# Designing a minibinder for a Mesorhizobium ribbon-helix-helix protein

The target is a predicted DNA-binding protein with a ribbon-helix-helix domain, from an unclassified Mesorhizobium; the sequence used may be only part of the protein. The site combines strands and helices, with both nonpolar and charged side chains.

Target sequence: MSLVEKRSVTIRGHRTSYSLEKPFYDDLLAIATERGIALAALVAEVDETRPREANLSSALRLHVLEWAKQRTKNRGGRAMYGLIGRMIAQPGKRDELISIMTESSDAMPGCLSYVIATDPADDNAIWITEVWDNETSHKASLSLAAVQAAIARARPLIAGFDNRTETRPVSGYGLPGKP

Starting binder: SMFDALMLQVFASPEGHELFDAYPRGQARRILDFLERSYRDFVENANGDQAEIAAARRASIEENRRRFRRR

Predicted complex (target, then binder):
């Protein structure tokens, strides 16, 4: 479909060249634009960081490929993100810890389900089961003001953690939408 | 999430290093992997105003990594 076109660039005072098909070149321009840097600066960056055995043209194509894969994951085909965790409260502090976590869990953008449960076999243990519309929403929750405000109150009530299991939820009764 | 925020906060402190030493090797490996992933995610999204926090997290992860190797 598209033909490979040779292009020249000056990197740190030295001319070099690379060959890319137009779709790869166009995406490389898009990456530079997103980052607010000149195309030549992006090419120099890739050239400096590439493995010795990889030529510049190949390294640029791979950079574009990785960026395109990440955009697909980020836009609308993102898989649901799940977390199953178990934390241990300090003796006598489980109810207080649950109260703090409950107050902080109701307004998390992208959270599809957030279940806080006591462990019938251990008076100090709490199970948390989380489902998020994607991993990005889960990561962003760390910066939420409500989450940050609760951390200082909750931290001294915690004795430890003995499970953190990441999952990829496929379905769930009661979840909004579909996986 | 609140769970991850609390876990990161607990293990990133000097008191958290002592707690880390008490974990069985398999659990300690999983904790270390979590801390390393969280550090990478933080650095990717950090601005210049967060450089001191990033350095502190890097130092804490290196301490836990060193403690893990001594086991």
């Amino acid at each position: 479909m598209s033909l490979v076109e040779k292009r020249s660039v000056t990197i740190r005072g030295h001319r070099t060249s690379y060959s890319l098909e137009k779709p790869f070149y166009d995406d490389l321009l898009a990456i530079a634009t997103e980052r607010g840097i000149a195309l030549a600066a992006l090419v120099a960056e890739v050239d400096e960081t590439r493995p010795r055995e990889a030529n510049l043209s190949s390294a640029l194509r791979l950079h574009v490929l990785e960026w395109a894969k990440q955009r697909t994951k980020n836009r609308g085909g993102r898989a649901m993100y799940g977390l199953i965790g178990r934390m241990i409260a300090q003796p006598g502090k489980r109810d207080e810890l649950i109260s703090i976590m409950t107050e902080s869990s109701d307004a998390m953008p992208g959270c599809l389900s957030y279940v806080i449960a006591t462990d019938p076999a251990d008076d100090n243990a709490i199970w948390i089961t989380e489902v998020w519309d994607n991993e990005t929403s889960h990561k962003a929750s760390l910066s939420l003001a409500a989450v940050q405000a609760a951390i200082a109150r909750a931290r001294p009530l915690i004795a430890g953690f003995d499970n953190r299991t990441e999952t990829r939820p496929v379905s769930g009764y009661g979840l909004p939408g579909k996986p | 999430s609140m769970f991850d925020a609390l876990m990161l906060q607990v293990f990133a402190s000097p008191e958290g290093h002592e707690l880390f030493d008490a974990y069985p090797r398999g659990q300690a490996r999983r904790i270390l992997d979590f801390l390393e992933r969280s550090y990478r995610d933080f650095v990717e999204n950090a601005n210049g105003d967060q450089a001191e926090i990033a350095a502190a997290r890097r130092a804490s992860i290196e301490e836990n990594r060193r403690r893990f190797r001594r086991r």

The structures and binding effects here are computed, not measured, and may be mistaken. The binder has 71 residues, so any higher residue number belongs to the target. Each round makes swaps in the best design so far, called the current lead.

## Round 1

Binder Asn45, in helix 3, has no steady target contact. With phenylalanine in place of Asn45, would predicted binding get stronger?

Result: Yes, it is predicted to get much stronger, and this becomes the current lead. Phe45 rests against target Thr136, Lys139 and Ala140 and makes a backbone hydrogen bond to Ser143. The ring probably covers surface that asparagine leaves exposed.

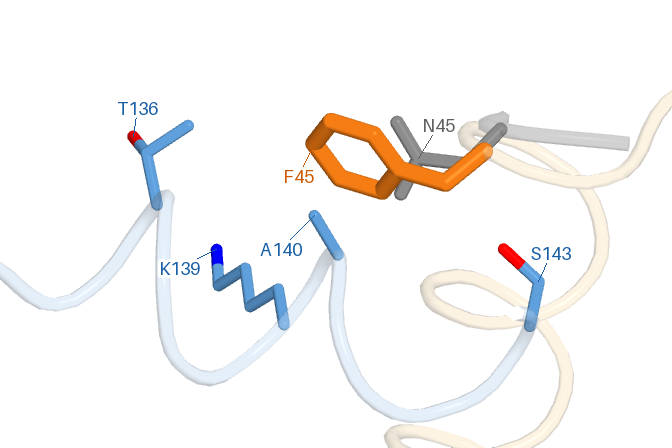
Phenylalanine (orange) in place of Asn45 (gray), with target Thr136, Lys139, Ala140 and Ser143 in blue. Here and below, any dashes link polar atoms that lie close in one sampled model; the text counts only contacts that most of the models share.

## Round 2

Binder Phe45 lies against target Thr136, Lys139 and Ala140. In the model, does aspartate in place of Phe45 tighten or loosen the complex?

Result: It loosens the modelled complex greatly. Asp45 makes no lasting contact despite the nearby lysine, suggesting that this patch rewards a broad nonpolar face more than an opposite charge.

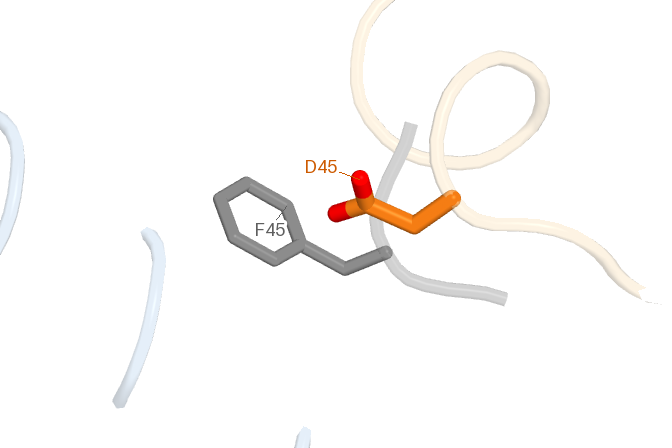
Aspartate in place of Phe45, with no target residue close enough to draw.

## Round 3

Binder Ala5 touches target Ile151, Gln9 touches Ile151 and Arg155, and Phe45 covers the Ala140 patch. What would you anticipate from leucine in place of Ala5, arginine in place of Gln9 and leucine in place of Phe45?

Result: A large predicted decline, with no reliable placement of the binder. Crowding at position 5, repulsion from Arg155 or loss of the ring could each contribute.

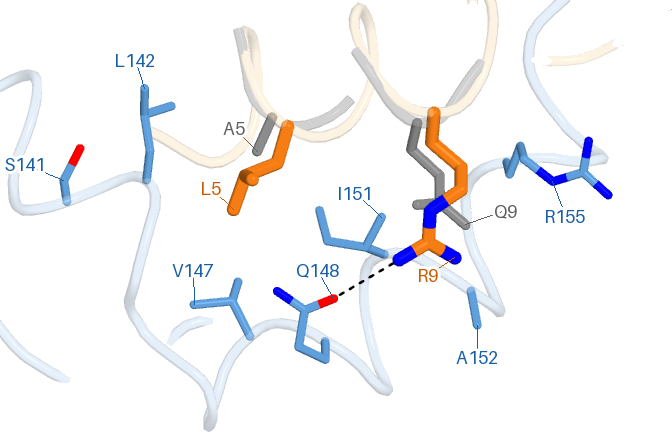
Arginine in place of Gln9 and leucine in place of Ala5, near target Leu142, Ile151 and Arg155.

## Round 4

Binder Gln9 sits against target Ile151 and Arg155. Does leucine in place of Gln9 make a weaker predicted binder?

Result: Not weaker, just about equivalent in the prediction, so the current lead stays. Leu9 meets the same residues, and extra nonpolar character seems to add little here.

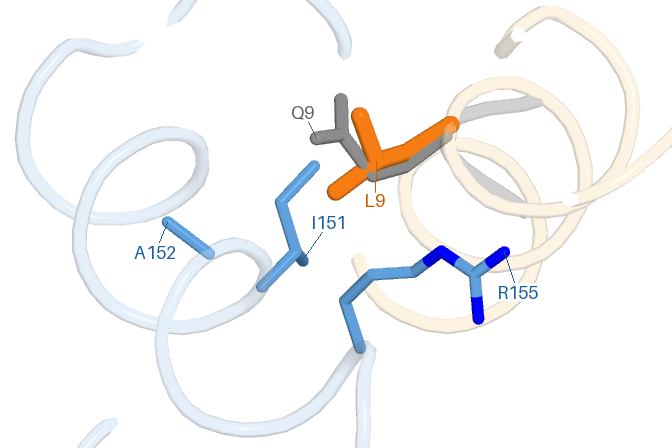
Leucine in place of Gln9, beside target Ile151, Ala152 and Arg155.

## Round 5

Binder Phe3 nestles among target strand residues including Met87, Ile128 and Phe161. Met7 and Phe11 also touch Phe161, and Phe34 meets Arg164. Would predicted binding strengthen with tyrosine in place of Phe3, tryptophan in place of Met7, alanine in place of Phe11 and arginine in place of Phe34?

Result: No, it is predicted to weaken sharply, and the binder's position becomes uncertain. A buried hydroxyl, disturbed packing around Phe161 and a positive charge beside Arg164 are all plausible causes.

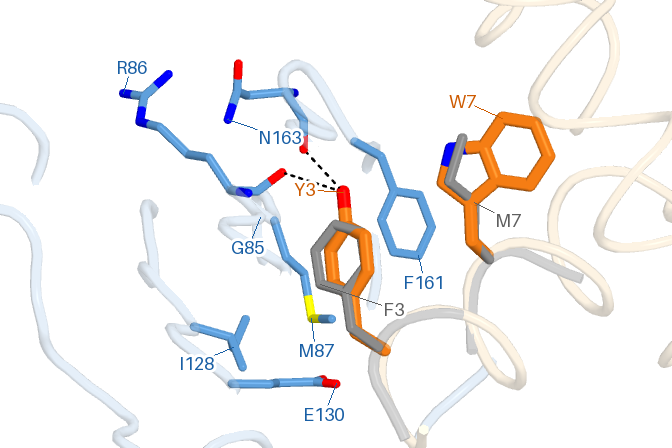
Tyrosine in place of Phe3 and tryptophan in place of Met7, with target Met87, Ile128 and Phe161.

## Round 6

Binder Gln9 contacts target Ile151 and Arg155, Tyr23 hydrogen bonds to the Phe161 backbone, and Ala46 grazes Ser143. Does the modelled complex tighten or loosen with leucine in place of Gln9, asparagine in place of Tyr23 and leucine in place of Ala46?

Result: It loosens greatly in the model, leaving no trustworthy arrangement. Since Leu9 alone is neutral, suspicion falls on the shorter reach at position 23 or the added bulk at 46.

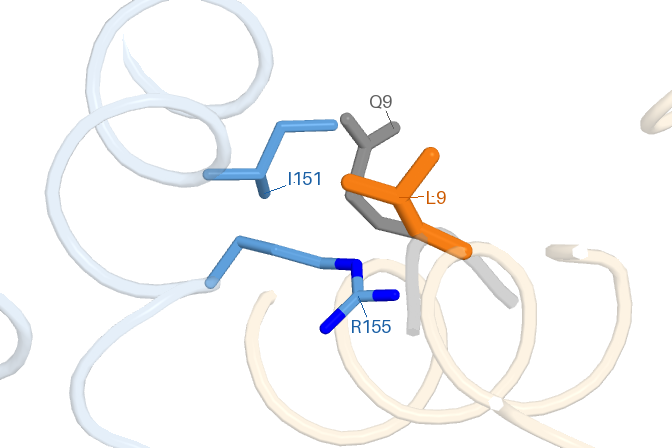
Leucine in place of Gln9, with target Ile151 and Arg155.

## Round 7

Binder Met7 touches target Phe161, Gln9 meets Ile151 and Arg155, and Arg30 has no steady target partner. What would you expect from lysine in place of Met7, histidine in place of Gln9 and glutamate in place of Arg30?

Result: A predicted improvement, and all three swaps enter the current lead. Lys7 and His9 keep the same partners, lysine presumably using its hydrocarbon stem, while Glu30 stays unengaged. Nearby contacts shift, with Phe3 gaining a backbone hydrogen bond to target Glu130, but they do not reveal which swap helps.

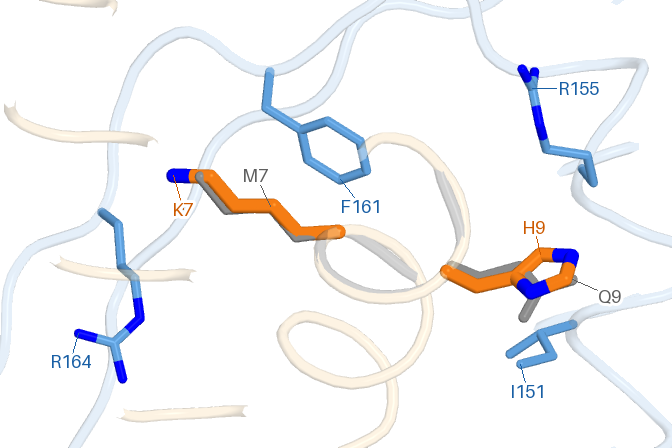
Histidine in place of Gln9 and lysine in place of Met7, with target Ile151, Arg155 and Phe161.

## Round 8

Binder Ser1 hydrogen bonds with target Glu130, His138 and Ser141. Met2 touches Ser104, Tyr114, Val147 and Ala150, and Leu19 touches Ala159. Is predicted binding weaker with tyrosine in place of Ser1, leucine in place of Met2 and valine in place of Leu19?

Result: Yes, it is predicted to be far weaker. Tyr1 reaches Met108 and Tyr114 but lacks serine's side-chain bond to Glu130. Leu2 contacts Met101 and Tyr114, and Val19 only brushes Ala159. The bulky tyrosine may disturb how the binder's tip sits.

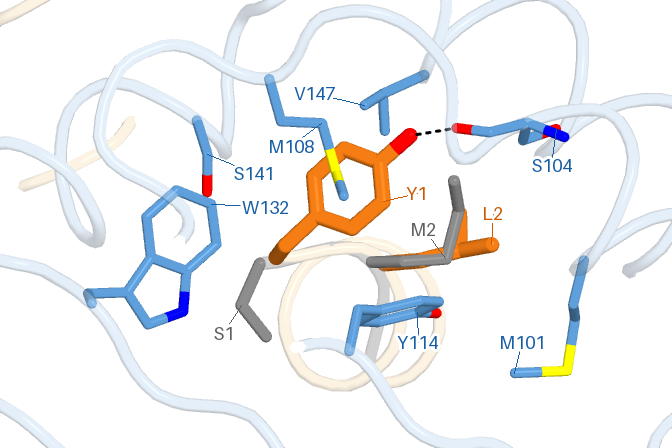
Tyrosine in place of Ser1 and leucine in place of Met2, among target Met101, Met108, Tyr114 and Trp132.

## Round 9

Binder Leu6 lies among target Met87, Met101, Ile151, Ile158 and Phe161. Glu15 makes a backbone hydrogen bond to Arg155, and Phe42 covers Leu142 and Ser143. Would methionine in place of Leu6, aspartate in place of Glu15 and leucine in place of Phe42 strengthen predicted binding?

Result: No, predicted binding weakens greatly instead. Met6 gains Ala154 but loses Ile151 and Phe161, Asp15 scarcely reaches Arg155, and Leu42 keeps the same partners. A poorer fit at position 6 or 15 may be responsible.

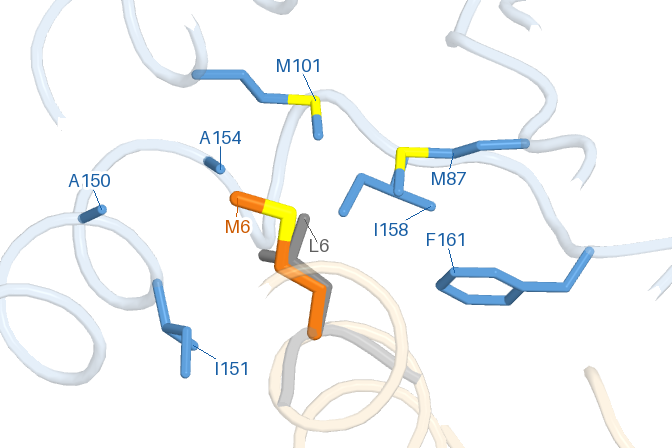
Methionine in place of Leu6, among target Met87, Met101, Ile151, Ala154 and Phe161.

## Round 10

Binder Asp4 bonds with target His138 and Arg164, Ala5 skims Leu142, Val147 and Ile151, Lys7 touches Phe161, and Phe45 covers the Ala140 patch. Does the modelled complex tighten or loosen with glutamate in place of Asp4, arginine in place of Ala5, methionine in place of Lys7 and asparagine in place of Phe45?

Result: The modelled complex loosens greatly. Glu4 keeps both bonds but nears the like-charged Glu130. Arg5 meets Ile151, Met7 meets Phe161 and Arg164, and Asn45 only grazes Ser143. Given round 1, losing the ring probably contributes.

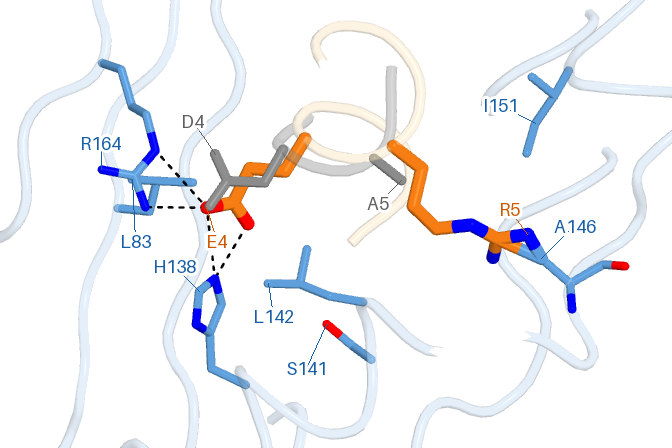
Glutamate in place of Asp4 and arginine in place of Ala5, with target His138, Ile151 and Arg164.

## Round 11

Binder Val10 contacts target Arg155, Ile158 and Phe161. What would you anticipate from threonine in place of Val10?

Result: Essentially no predicted change, and the current lead stays. Thr10 retains only Phe161, while binder His9 gains a hydrogen bond to target Gln148. The gains and losses may cancel.

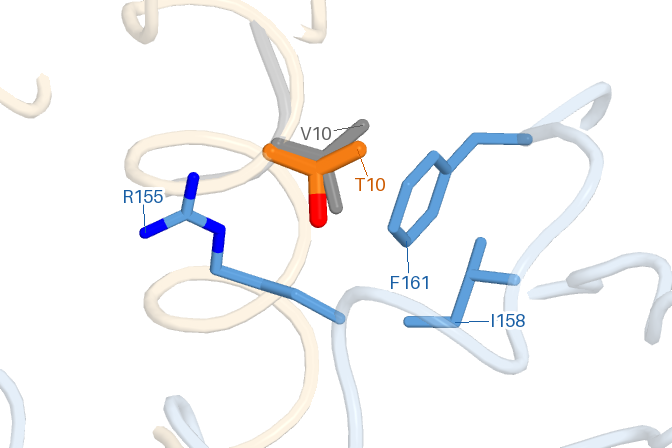
Threonine in place of Val10, beside target Arg155, Ile158 and Phe161.

## Round 12

Binder Ser1 bonds to target Glu130, Phe3 sits against the strands, Ala5 skims Ile151, and Glu15 bonds to Arg155. Is predicted binding weaker with methionine in place of Ser1, glutamine in place of Phe3, tryptophan in place of Ala5 and glutamine in place of Glu15?

Result: Yes, far weaker by prediction, with no dependable binding mode. Trading the enclosed Phe3 ring for a polar amide is a likely cause, though it is not tested alone.

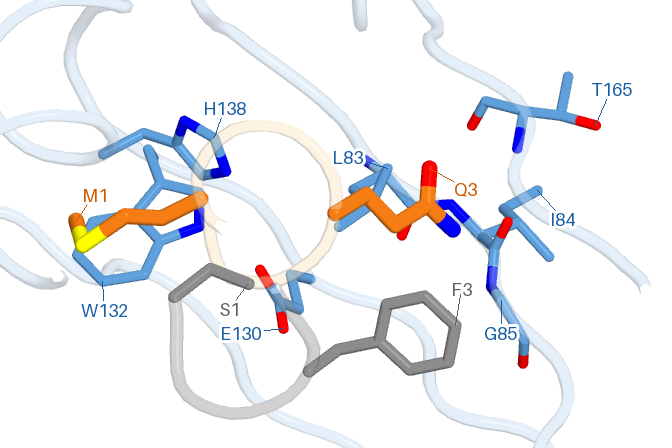
Glutamine in place of Phe3 and methionine in place of Ser1, with target Leu83, Glu130, Trp132 and His138.

## Round 13

Binder Leu6 occupies the nonpolar cluster around target Ile151, Lys7 touches Phe161, Ser38 brushes Leu142, and Arg57 hydrogen bonds to Gln148. Would predicted binding strengthen with methionine in place of Leu6, glutamate in place of Lys7, alanine in place of Ser38 and lysine in place of Arg57?

Result: No, it is predicted to weaken greatly, even though Glu7 forms a salt bridge with Arg164. Ala38 remains marginal, Lys57 loses Gln148, and Met6 again trades Ile151 for Ala154. Leucine's branched shape may suit position 6 better, but methionine never appears alone.

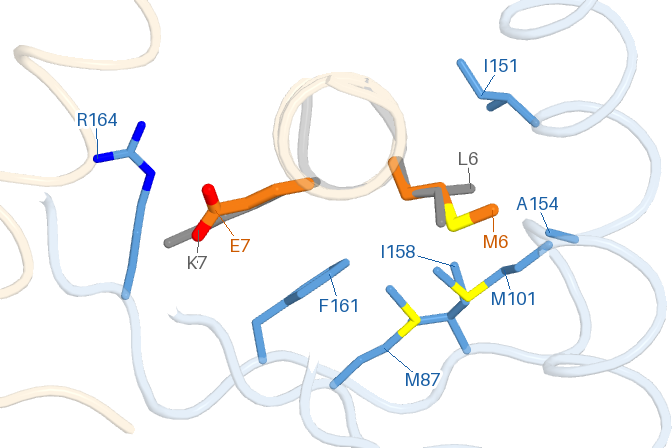
Methionine in place of Leu6 and glutamate in place of Lys7, with target Ile151, Phe161 and Arg164.

## Round 14

Binder Asp41 lies against target Lys139. In the model, does asparagine in place of Asp41 tighten or loosen the complex?

Result: It loosens the modelled complex severely, and the binder cannot be placed with confidence. The side chains are similar in size, so the lost charge probably matters, especially as Asp41 forms a salt bridge with Lys139 in the starting design.

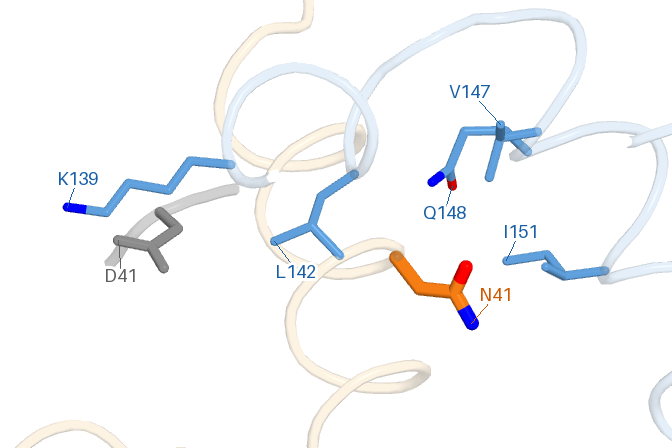
Asparagine in place of Asp41, with target Lys139 and Leu142.

## Round 15

Binder Val10 touches target Arg155, Ile158 and Phe161. Gln50 hydrogen bonds to the Ser143 backbone and Arg57 to Gln148, while Asn64 has no steady contact. What would you expect from threonine in place of Val10 and leucine in place of each of Gln50, Arg57 and Asn64?

Result: A predicted improvement, and all four swaps join the current lead. Leu50 settles against Ser143 and Gln148, Thr10 keeps Phe161, and Leu57 and Leu64 make no steady contact. Binder His9 now bonds to Gln148, and Glu15 forms a salt bridge with Arg155. Thr10 alone is neutral, so the leucines probably contribute, perhaps through packing at position 50.

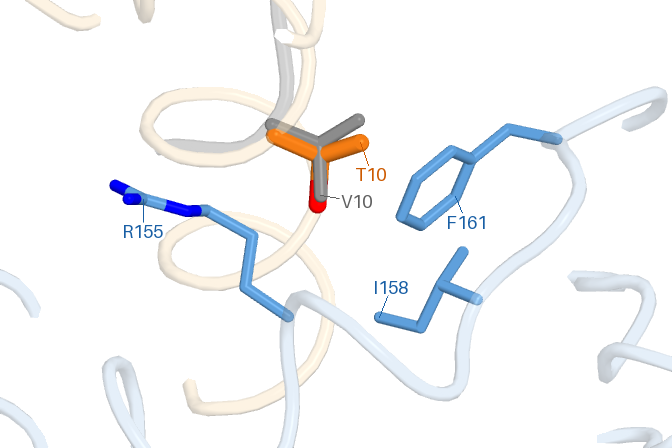
Threonine in place of Val10, with target Arg155, Ile158 and Phe161.

## Round 16

Binder Ser1 bonds to target Glu130, Met2 touches Met101, Ser104, Val147 and Ala150, His9 meets Gln148 and Ile151, and Phe45 covers the Ala140 patch. Is predicted binding weaker with asparagine in place of Ser1, phenylalanine in place of Met2, tyrosine in place of His9 and asparagine in place of Phe45?

Result: Yes, it is predicted to be much weaker. Phe2 and Tyr9 keep the old partners, but Asn1 loses Glu130, and Asn45 loses Thr136 while still touching Lys139 and Ala140. Those losses may explain the decline, since a small amide buries less surface than a ring.

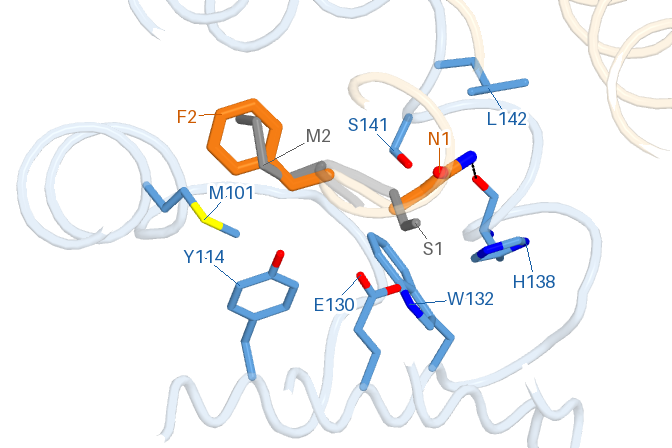
Phenylalanine in place of Met2 and asparagine in place of Ser1, with target Met101, Tyr114, Glu130 and His138.

## What the predictions favor

The best design comes from round 15 and is predicted to bind far better than the start. It carries Lys7, His9, Thr10, Glu30, Phe45, Leu50, Leu57 and Leu64.

Final binder: SMFDALKLHTFASPEGHELFDAYPRGQAREILDFLERSYRDFVEFANGDLAEIAAALRASIEELRRRFRRR

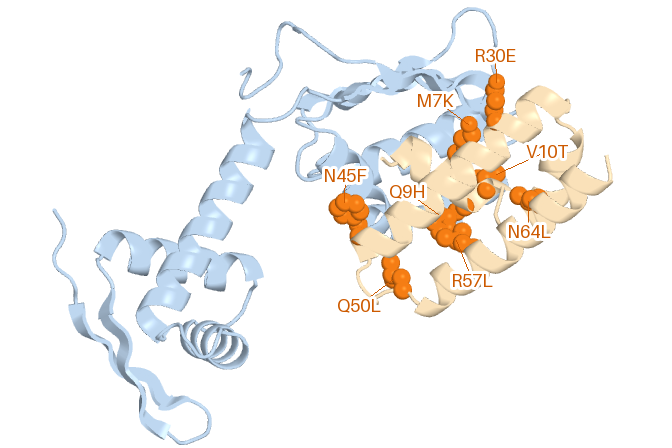
The final complex, with the target pale blue, the binder pale orange and side chains that differ from the start as orange spheres.

The binder's tip and first helix carry much of the modelled interface. The predictions favor small, hydrogen-bonding Ser1 beside target Glu130, nonpolar Met2, Phe3 and Leu6 against the strands and adjoining helices, and acidic Asp4 near His138 and Arg164. Binder Phe11 and Tyr23 engage target Phe161. These preferences rest on contacts and grouped swaps, so they are tentative. Positions 9 and 10 tolerate some variety.

The clearest evidence comes from single swaps in helix 3, where the predictions favor an aromatic ring at position 45 and a negative charge at 41, both beside target Lys139. They argue against small polar residues at 45, neutralizing Asp41 and, less certainly, enlarging positions 1 and 5. A new contact, even a salt bridge, is no guarantee of stronger predicted binding when existing ones are disturbed.